# Questions at the Interface: A Minibinder on an HPt Domain

The target is an HPt domain-containing protein from *Collinsella* sp. An2. HPt domains relay phosphoryl groups in bacterial signalling.

Target sequence: MSDRRRKPVDRAACEAAGIDVDEVLGRVLGREDVVERLFAAYLHDESVTKLGDALETGDLNAAERAAHALKGVSSNLAMETLSQMAVETLALVRAGDVKGARRLYPTLLDAHGRVVAAIS

The binder is a 78-residue minibinder.

Starting design: MEVIIDLKDGSKIYIYRDEDGIWVAELERPNGEREVVAEDPSLEGLAAAVLYIVLMVDSDINLRKKLEKIMKLLKKLQ

Predicted complex (target, then binder):
Amino acid sequence: MSDRRRKPVDRAACEAAGIDVDEVLGRVLGREDVVERLFAAYLHDESVTKLGDALETGDLNAAERAAHALKGVSSNLAMETLSQMAVETLALVRAGDVKGARRLYPTLLDAHGRVVAAIS
Amino acid sequence: MEVIIDLKDGSKIYIYRDEDGIWVAELERPNGEREVVAEDPSLEGLAAAVLYIVLMVDSDINLRKKLEKIMKLLKKLQ
């Protein structure tokens, strides 16, 4: 039977992935247990996948919704590198520049993957 | 007895304790579809799960204030 304990925050890994751990702790009353639960919930967030799907099909409304959701979550969880790429992607999508957003997506996906690895 | 949290998009979160004392959150979408979206034996764990759901709907919330409010409401159900 596996132990399903939540992973403690690994500060060094998180900071290397572009997460400001002190910032997110400050937003949740200094409660590390709440940060751990929010990070665990992010592992199931679909915004990055939905963004990729929307960009592939050229659905700018779906891309805007997904990029906006990702910006909100990543900014609030202090995932600074990922948040900056979400902001850039959202701006490109709002300008109708789907090709620019597609070119940025691999870099955004890499930033997301680093976050997932750090909080898993 | 339950707590209801209205979301910016018209969704509602219903929070209650089940017969085993487990905290449960159900999300009702504007079209009336309702599903369990979180369960946690602790008040704090359920509050964090609910906070994430609120953040997905309203990215401009103040996390500290919202967490405080959710926990205060849930403590009334204990």

Every structure and every outcome here is computed: a model generates each interface, and its binding is predicted from that, not measured.

The starting design uses three parts of its chain. At the edge of its last strand, Asp40 forms a salt bridge with the target's Arg37. Along helix 1, Ala48 sits against that same Arg37, while Tyr52 reaches a pocket lined by the target's Leu38, Ala41, Tyr42, Asp45 and Val73 and hydrogen-bonds to Asp45. Further along, Leu55 meets the target's Asn76 and Met56 meets Val73. A short loop then leads to helix 2, where Leu63, Arg64, Leu67 and Glu68 cover the target's Arg27, Val28, Leu29 and Val34.

Each candidate below carries one or two edits to the baseline, which is the best design so far. Try to answer each question before reading on.

## The end of helix 1, the loop and helix 2

Q: The first candidate is M56K/I61L. Met56, near the end of helix 1, packs against the target's Val73; Ile61, in the loop, only grazes Asn76. True or false: compared with the baseline, this pair changes binding to the target very little.

A: False; binding is predicted to improve, and both edits join the baseline. Lys56 now forms a salt bridge with the target's Asp45, and the backbone of Leu61 hydrogen-bonds to Asn76. Pairing opposite charges at Asp45 is a likely contributor, but the edits arrive together, so neither can claim the gain.

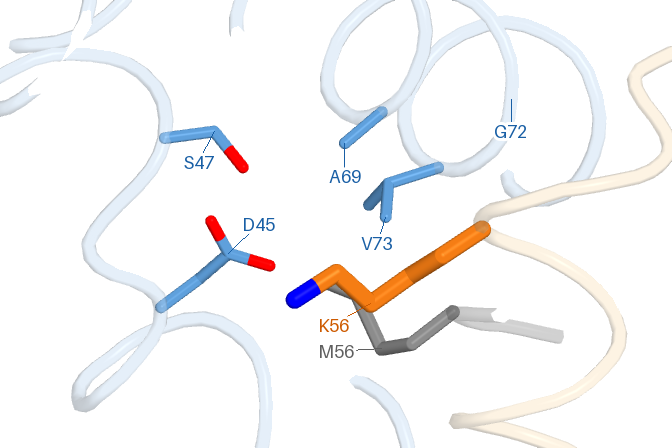
Close-up of M56K with the target's Asp45, Ser47, Ala69, Gly72 and Val73; the old side chain is gray, the new one orange and the target blue. Here and below, any dashes link polar atoms that lie close in one sampled model; the text counts only contacts that most of the models share.

Q: Next comes D58R/L67Y. Asp58, in the loop, hydrogen-bonds to the target's Asn76 through its backbone, and Leu67, on helix 2, packs against Val34. If I introduce both, does binding go down?

A: No, it is predicted to hold steady, and the baseline stays as it is. Arg58 keeps the backbone bond and Tyr67 keeps Val34. That may be why little changes: a backbone bond can survive a new side chain, and tyrosine, like leucine, has a broad nonpolar surface.

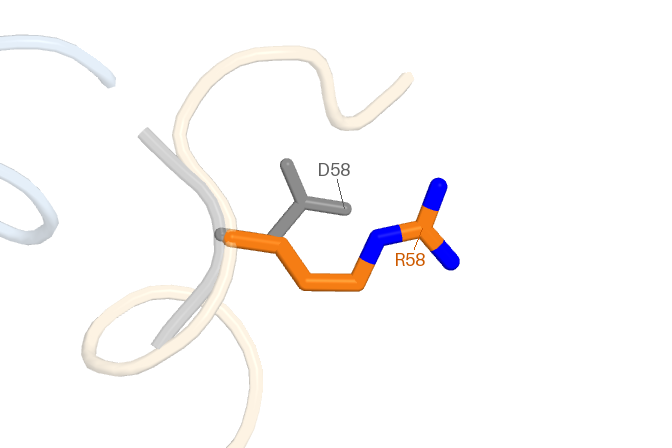
Close-up of D58R, where no target residue is close enough to be drawn.

Q: Arg64, on helix 2, shares a backbone-to-backbone hydrogen bond with the target's Arg27 and lies against Leu29. We would like to know whether the R64E candidate should be considered a downgrade from the baseline.

A: No, it is predicted to be essentially a lateral move, so the edit is not kept. Glu64 retains both contacts despite the reversed charge. The side chain's charge probably matters little here.

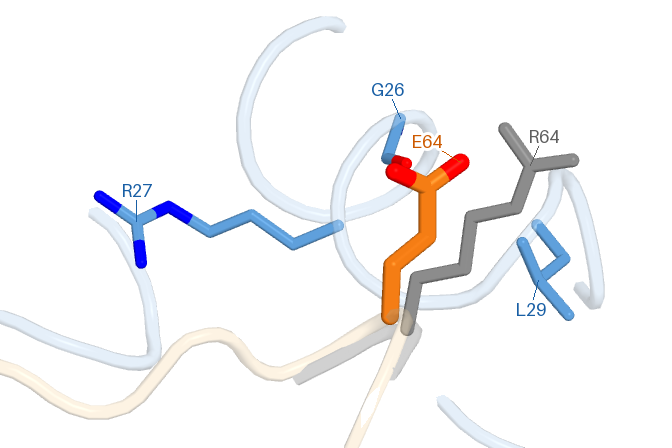
Close-up of R64E with the target's Gly26, Arg27 and Leu29.

## The strand edge, the loop and the middle of the interface

Q: D40W/S42Q changes two neighbours ahead of helix 1. Asp40 holds a salt bridge with the target's Arg37, and Ser42 comes only marginally close to that arginine. Will the pair let the binder engage the target more strongly?

A: No, far less strongly, by prediction, and the baseline stands. The model no longer settles on a reliable placement, so there are no new contacts to interpret. Tryptophan has no negative charge to offer Arg37, a plausible part of the loss, though S42Q is not tested separately.

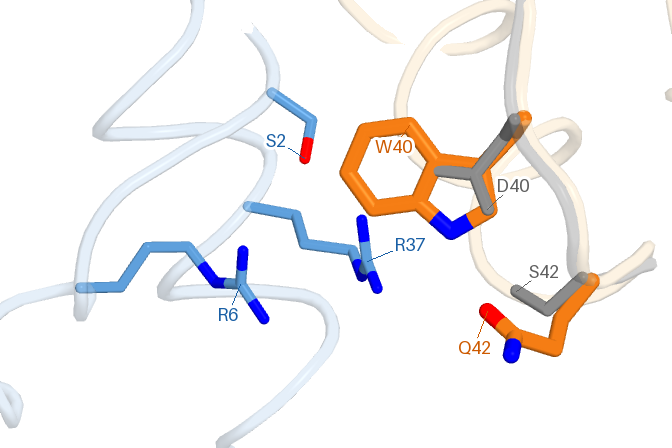
Close-up of D40W/S42Q, laid onto the earlier design's pose, with the target's Ser2, Arg6 and Arg37.

Q: Leu61, in the loop, gives a backbone hydrogen bond to the target's Asn76. How does L61D change affinity for the target?

A: It probably lowers it, so leucine stays. Asp61 loses the bond to Asn76 and ends up just within reach of the target's Arg27. The missing bond is a poor explanation, since it also disappears in the two level candidates above. Swapping a nonpolar side chain for a charged one may be what costs here.

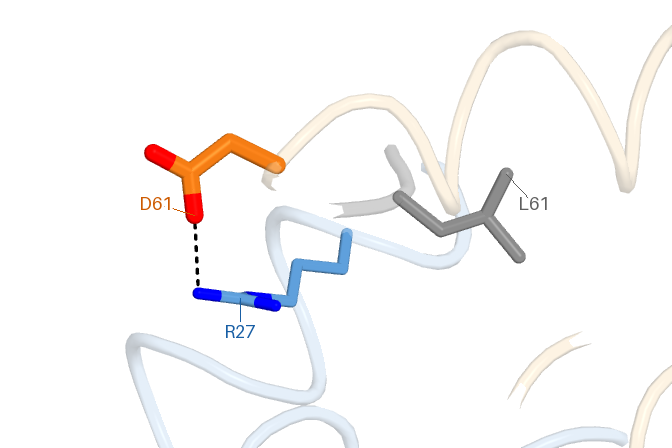
Close-up of L61D, with the old binder laid onto the new pose, and the target's Arg27.

Q: The same leucine, with the same backbone bond to Asn76, is now replaced by a small polar residue. Does L61T improve complementarity at the interface with the target?

A: No, binding is predicted to worsen, and leucine stays again. Thr61 merely skims Asn76. The backbone bonds to Asn76 from Leu55 and Asp58 go too, although Ser59 supplies a new one. As with aspartate, the loss of leucine's larger nonpolar side chain is a reasonable suspect.

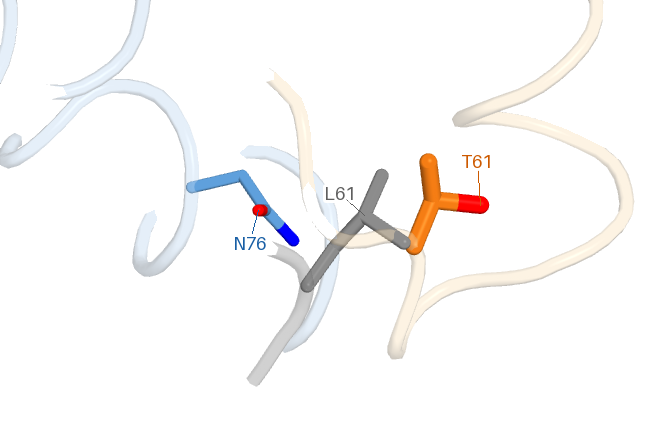
Close-up of L61T with the target's Asn76.

Q: D40S/L55R touches both the strand edge and helix 1. Asp40 pairs with the target's Arg37; Leu55 packs against Val73 and Asn76 and bonds to Asn76 through its backbone. True or false: compared with the baseline, this changes binding very little.

A: False; binding is predicted to deteriorate severely, and neither edit is kept. Once more no dependable pose emerges. Serine removes the charge that met Arg37, and arginine puts a charge where a nonpolar side chain lay against Val73. Either could hurt, and the pair cannot say which does.

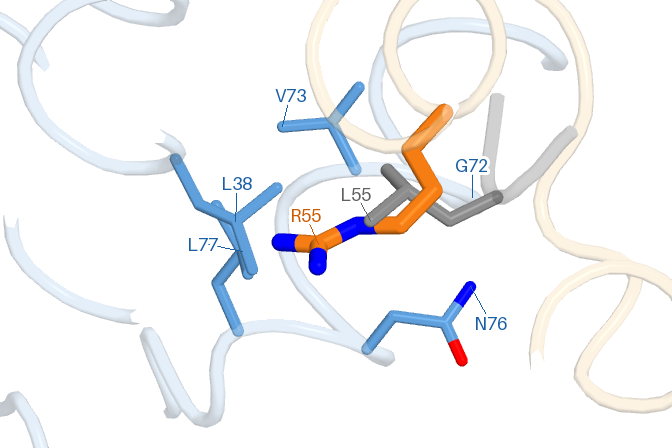
Close-up of L55R, laid onto the earlier design's pose, with the target's Leu38, Gly72, Val73, Asn76 and Leu77.

Q: Val57 closes helix 1 and has only slight contact with the target's His68. If I introduce V57I, does binding go down?

A: Yes, it is predicted to drop, so valine remains. Ile57 has no lasting contact with the target, and Leu61 loses its backbone bond to Asn76. Those changes are too small to explain the result, and the cause stays open.

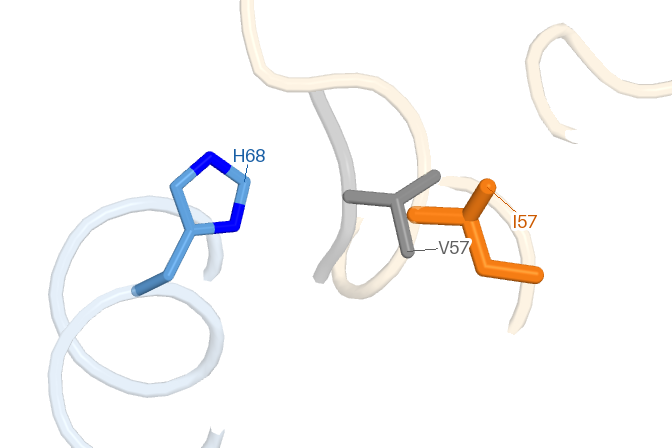
Close-up of V57I with the target's His68.

## The faces of helix 1 and helix 2

Q: A48R/R64E edits both helices. Ala48 sits against the target's Arg37; Arg64 shares its backbone bond with Arg27 and covers Leu29. Should this candidate be considered a downgrade from the baseline?

A: Yes, a downgrade, and a large one by prediction; the baseline is unchanged. The pose is no longer trustworthy. Because R64E alone came out level on this same baseline, suspicion falls on A48R: a long, positive side chain probably fits badly where a small one faced Arg37.

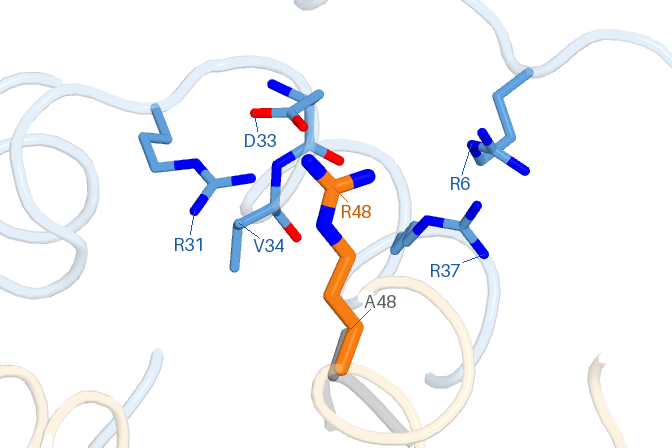
Close-up of A48R, laid onto the earlier design's pose, with the target's Arg6, Arg31, Asp33, Val34 and Arg37.

Q: Here Ala48, still resting on the target's Arg37, becomes the largest side chain of all. Will A48W let the binder engage the target more strongly?

A: No, less strongly, by prediction, and alanine is retained. Trp48 keeps Arg37 and adds the target's Val34, yet the binder's Tyr52 loses Leu38. The extra bulk probably disturbs the neighbouring fit more than its own contact repays.

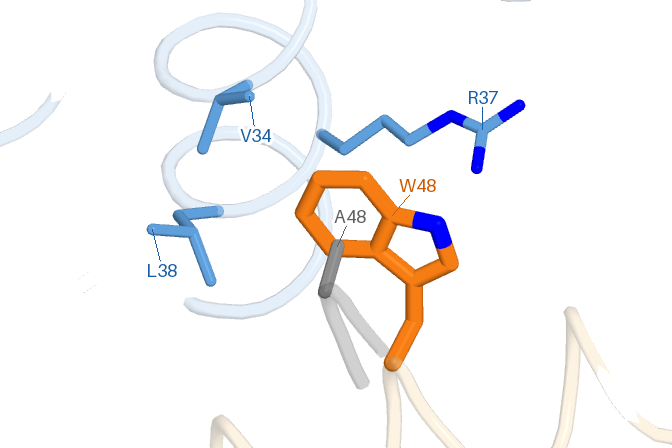
Close-up of A48W with the target's Val34, Arg37 and Leu38.

Q: L67A/E68Q changes adjacent residues on helix 2. Leu67 packs against the target's Val34, while Glu68 has no settled contact in this baseline. How does the pair change affinity for the target?

A: It probably lowers it, so neither edit is carried forward. Ala67 drops Val34 and barely meets Arg27, while Gln68 gains Leu29. Alanine's small size likely leaves Val34 poorly covered, though the edits are not separated.

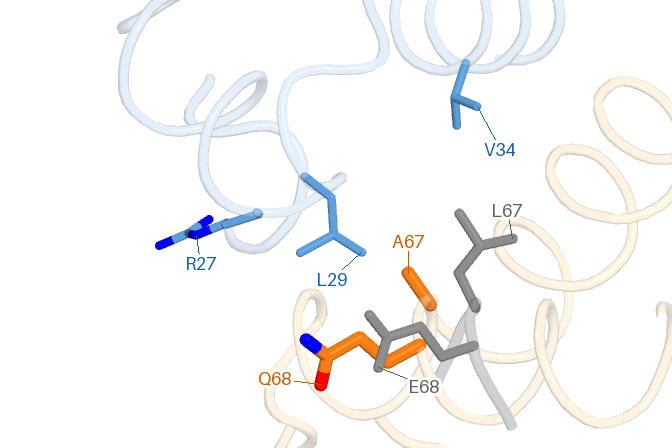
Close-up of L67A/E68Q with the target's Arg27, Leu29 and Val34.

Q: Leu67, whose one packing partner is the target's Val34, is now edited by itself. Does L67F improve complementarity at the interface with the target?

A: Yes, binding is predicted to improve greatly, and Phe67 joins the baseline. It covers Val28, Leu29, Arg31 and Val34 on the target, and the binder's Glu44 gains a salt bridge with Arg31. A large aromatic ring probably suits this mostly nonpolar patch, and the credit belongs to this single edit.

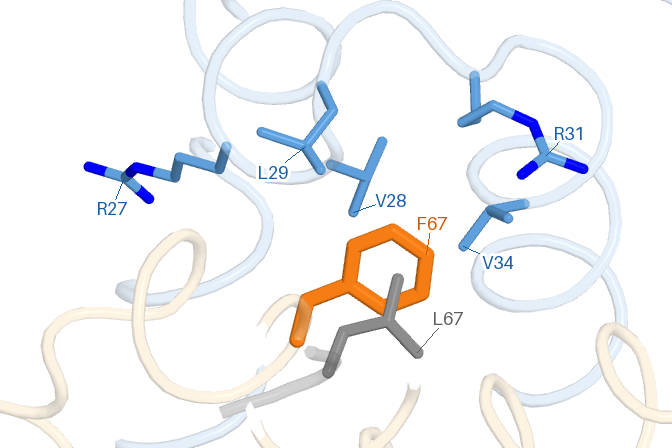
Close-up of L67F with the target's Arg27, Val28, Leu29, Arg31 and Val34.

Q: E68Y/M71E works further along helix 2. Glu68 now packs against the target's Leu29, and Met71 comes just within range of Arg31. True or false: compared with the baseline, the pair changes binding very little.

A: False; binding is predicted to deteriorate sharply, and the baseline holds. Glu71 does form a salt bridge with Arg31, but Glu44 loses its own, Tyr68 finds no steady partner, and Phe67 comes away from Val28 and Leu29. The new charge pair probably does not repay that lost nonpolar packing.

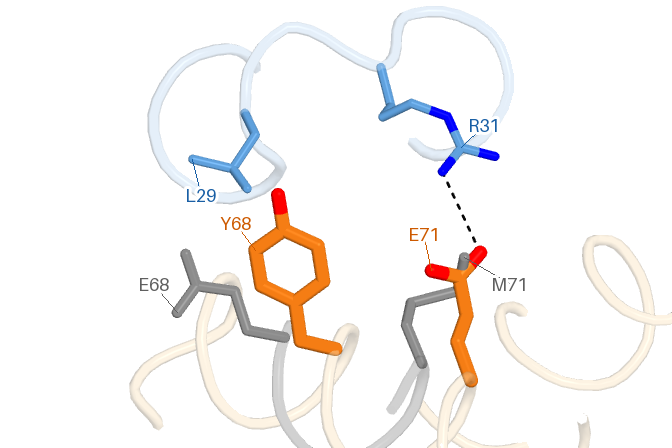
Close-up of M71E/E68Y with the target's Leu29 and Arg31.

## Helix 1, the loop and helix 2 revisited

Q: A48V/S59A pairs helix 1 with the loop. Ala48 rests on the target's Arg37, and Ser59 on Lys71. If I introduce both, does binding go down?

A: Yes, it is predicted to drop steeply, and both edits are set aside. No reliable pose remains to read. Valine's added bulk at position 48 may be at fault, given how arginine and tryptophan fared there, but this pair alone cannot prove it.

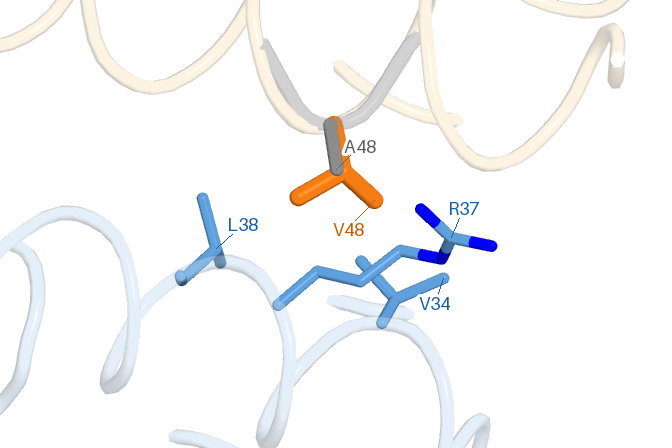
Close-up of A48V, laid onto the earlier design's pose, with the target's Val34, Arg37 and Leu38.

Q: Arg64 currently packs against the target's Arg27 and Leu29 and shares a backbone bond with Arg27. Should the R64K candidate be considered a downgrade from the baseline?

A: No, essentially a lateral move, by prediction, and arginine stays. Lys64 keeps the packing but loses the backbone bond. The retained packing by another long side chain may be enough to hold binding level.

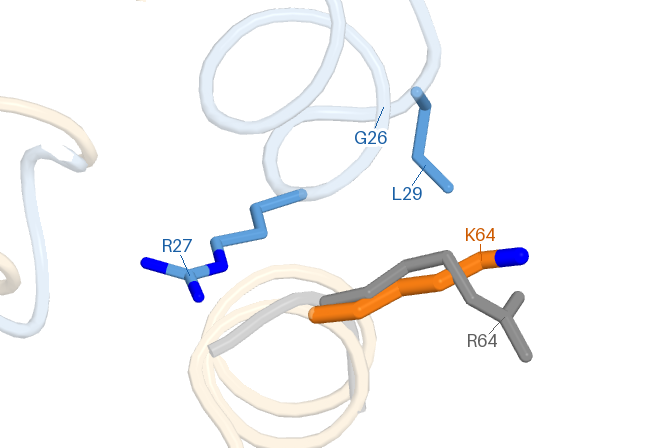
Close-up of R64K with the target's Gly26, Arg27 and Leu29.

Q: R64E/F67V changes two helix 2 residues. Arg64 has the contacts just described; Phe67 covers the target's Val28, Leu29, Arg31 and Val34. Will the pair let the binder engage the target more strongly?

A: No, much less strongly, by prediction, and the baseline is kept. Val67 reaches only Val28, and the salt bridges from Asp40 to Arg37 and Glu44 to Arg31 vanish. Valine is probably too small to fill phenylalanine's place. R64E was level alone on an earlier baseline, which also points towards F67V without isolating it.

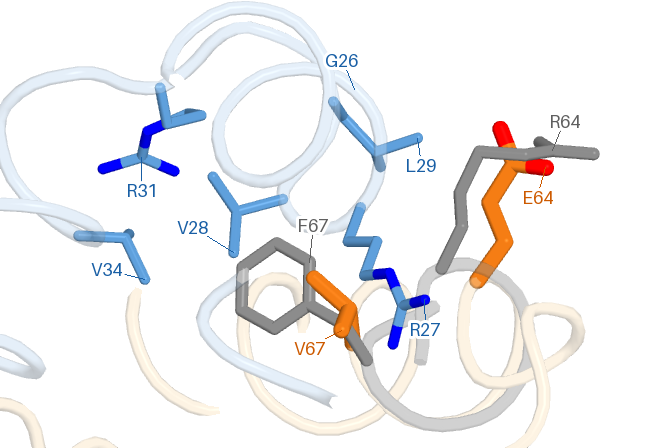
Close-up of F67V/R64E with the target's Gly26, Arg27, Val28, Leu29, Arg31 and Val34.

Q: Ala48, against the target's Arg37, is edited alone once more. How does A48I change affinity for the target?

A: It probably lowers it a great deal, so alanine stays. The pose is lost, leaving no contacts to compare. With nothing else altered, the drop belongs to this edit, and crowding by the larger side chain is the likely reason.

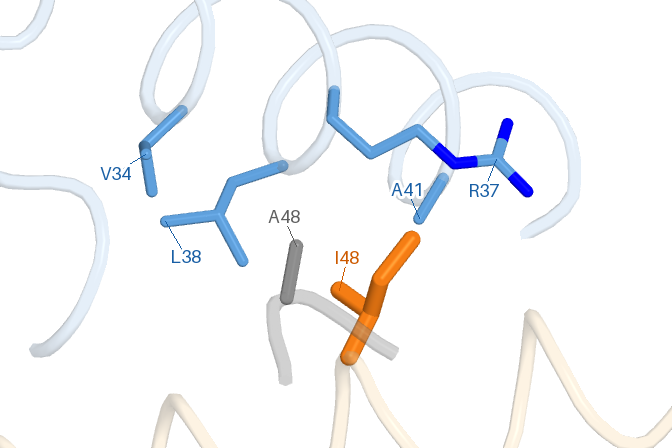
Close-up of A48I with the target's Val34, Arg37, Leu38 and Ala41.

Q: S59A/E68R returns to the loop and helix 2. Ser59 packs against the target's Lys71, and Glu68 against Leu29. Does the pair improve complementarity at the interface with the target?

A: Yes, binding is predicted to improve, and both edits enter the baseline. Yet Ala59 still meets Lys71 and Arg68 still meets Leu29, so the contacts do not explain the gain. Nor can it be divided between the two edits.

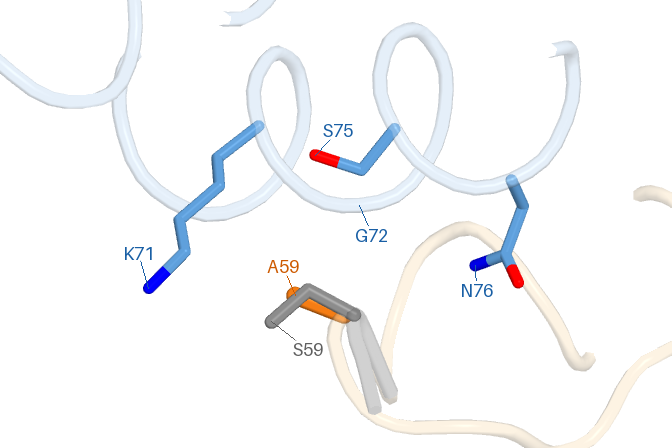
Close-up of S59A with the target's Lys71, Gly72, Ser75 and Asn76.

## The finished interface

The last candidate is the best overall, predicted to bind far better than the starting design. It carries M56K, S59A, I61L, L67F and E68R.

Final design: MEVIIDLKDGSKIYIYRDEDGIWVAELERPNGEREVVAEDPSLEGLAAAVLYIVLKVDADLNLRKKFRKIMKLLKKLQ

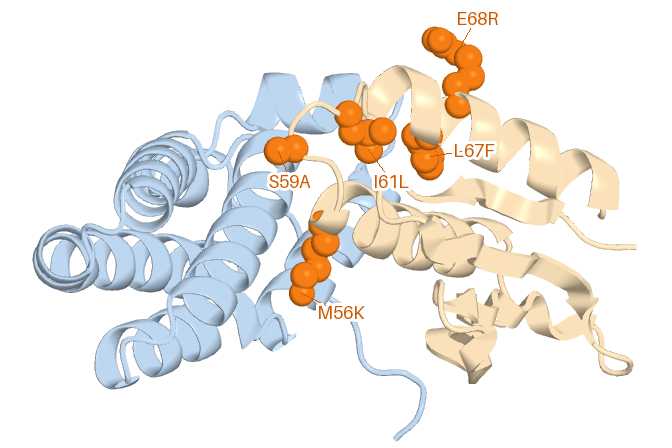
The whole final complex, with the target pale blue, the binder pale orange and the side chains that differ from the start shown as orange spheres.

## What this target wants from a binder

The predictions favor a large aromatic side chain at position 67, over the target's Val28, Leu29, Arg31 and Val34. Phenylalanine is the clear gain; alanine and valine fare worse, though each was paired with another edit, and tyrosine, also paired, merely held level.

Position 48 favors alanine. Isoleucine and tryptophan lose ground by themselves, and arginine and valine do so in pairs, so bulk against Arg37 is best avoided.

Acidic side chains suit the target's arginines: Asp40 faces Arg37 and Glu44 faces Arg31. Both candidates that remove Asp40 fall far, but each carries a second edit. An added acid at position 71 did not help alongside E68Y.

At Asp45, Lys56 offers a matching charge, with its benefit shared with I61L. Tyr52 also bonds there and fills the neighbouring pocket, but it was never edited, so its importance is inferred from contacts alone.

In the loop, position 61 favors leucine over aspartate or threonine. Backbone bonds to Asn76 recur, yet losing the one from Leu61 does not by itself foretell a weaker result. Nearby, Val57 is better left alone, and a nonpolar residue at 55 looks prudent, since arginine there failed only in company with D40S.

Position 64 is forgiving: glutamate and lysine each hold level when tried alone. At 59 and 68, alanine and arginine are favored as a pair, for reasons the contacts leave open.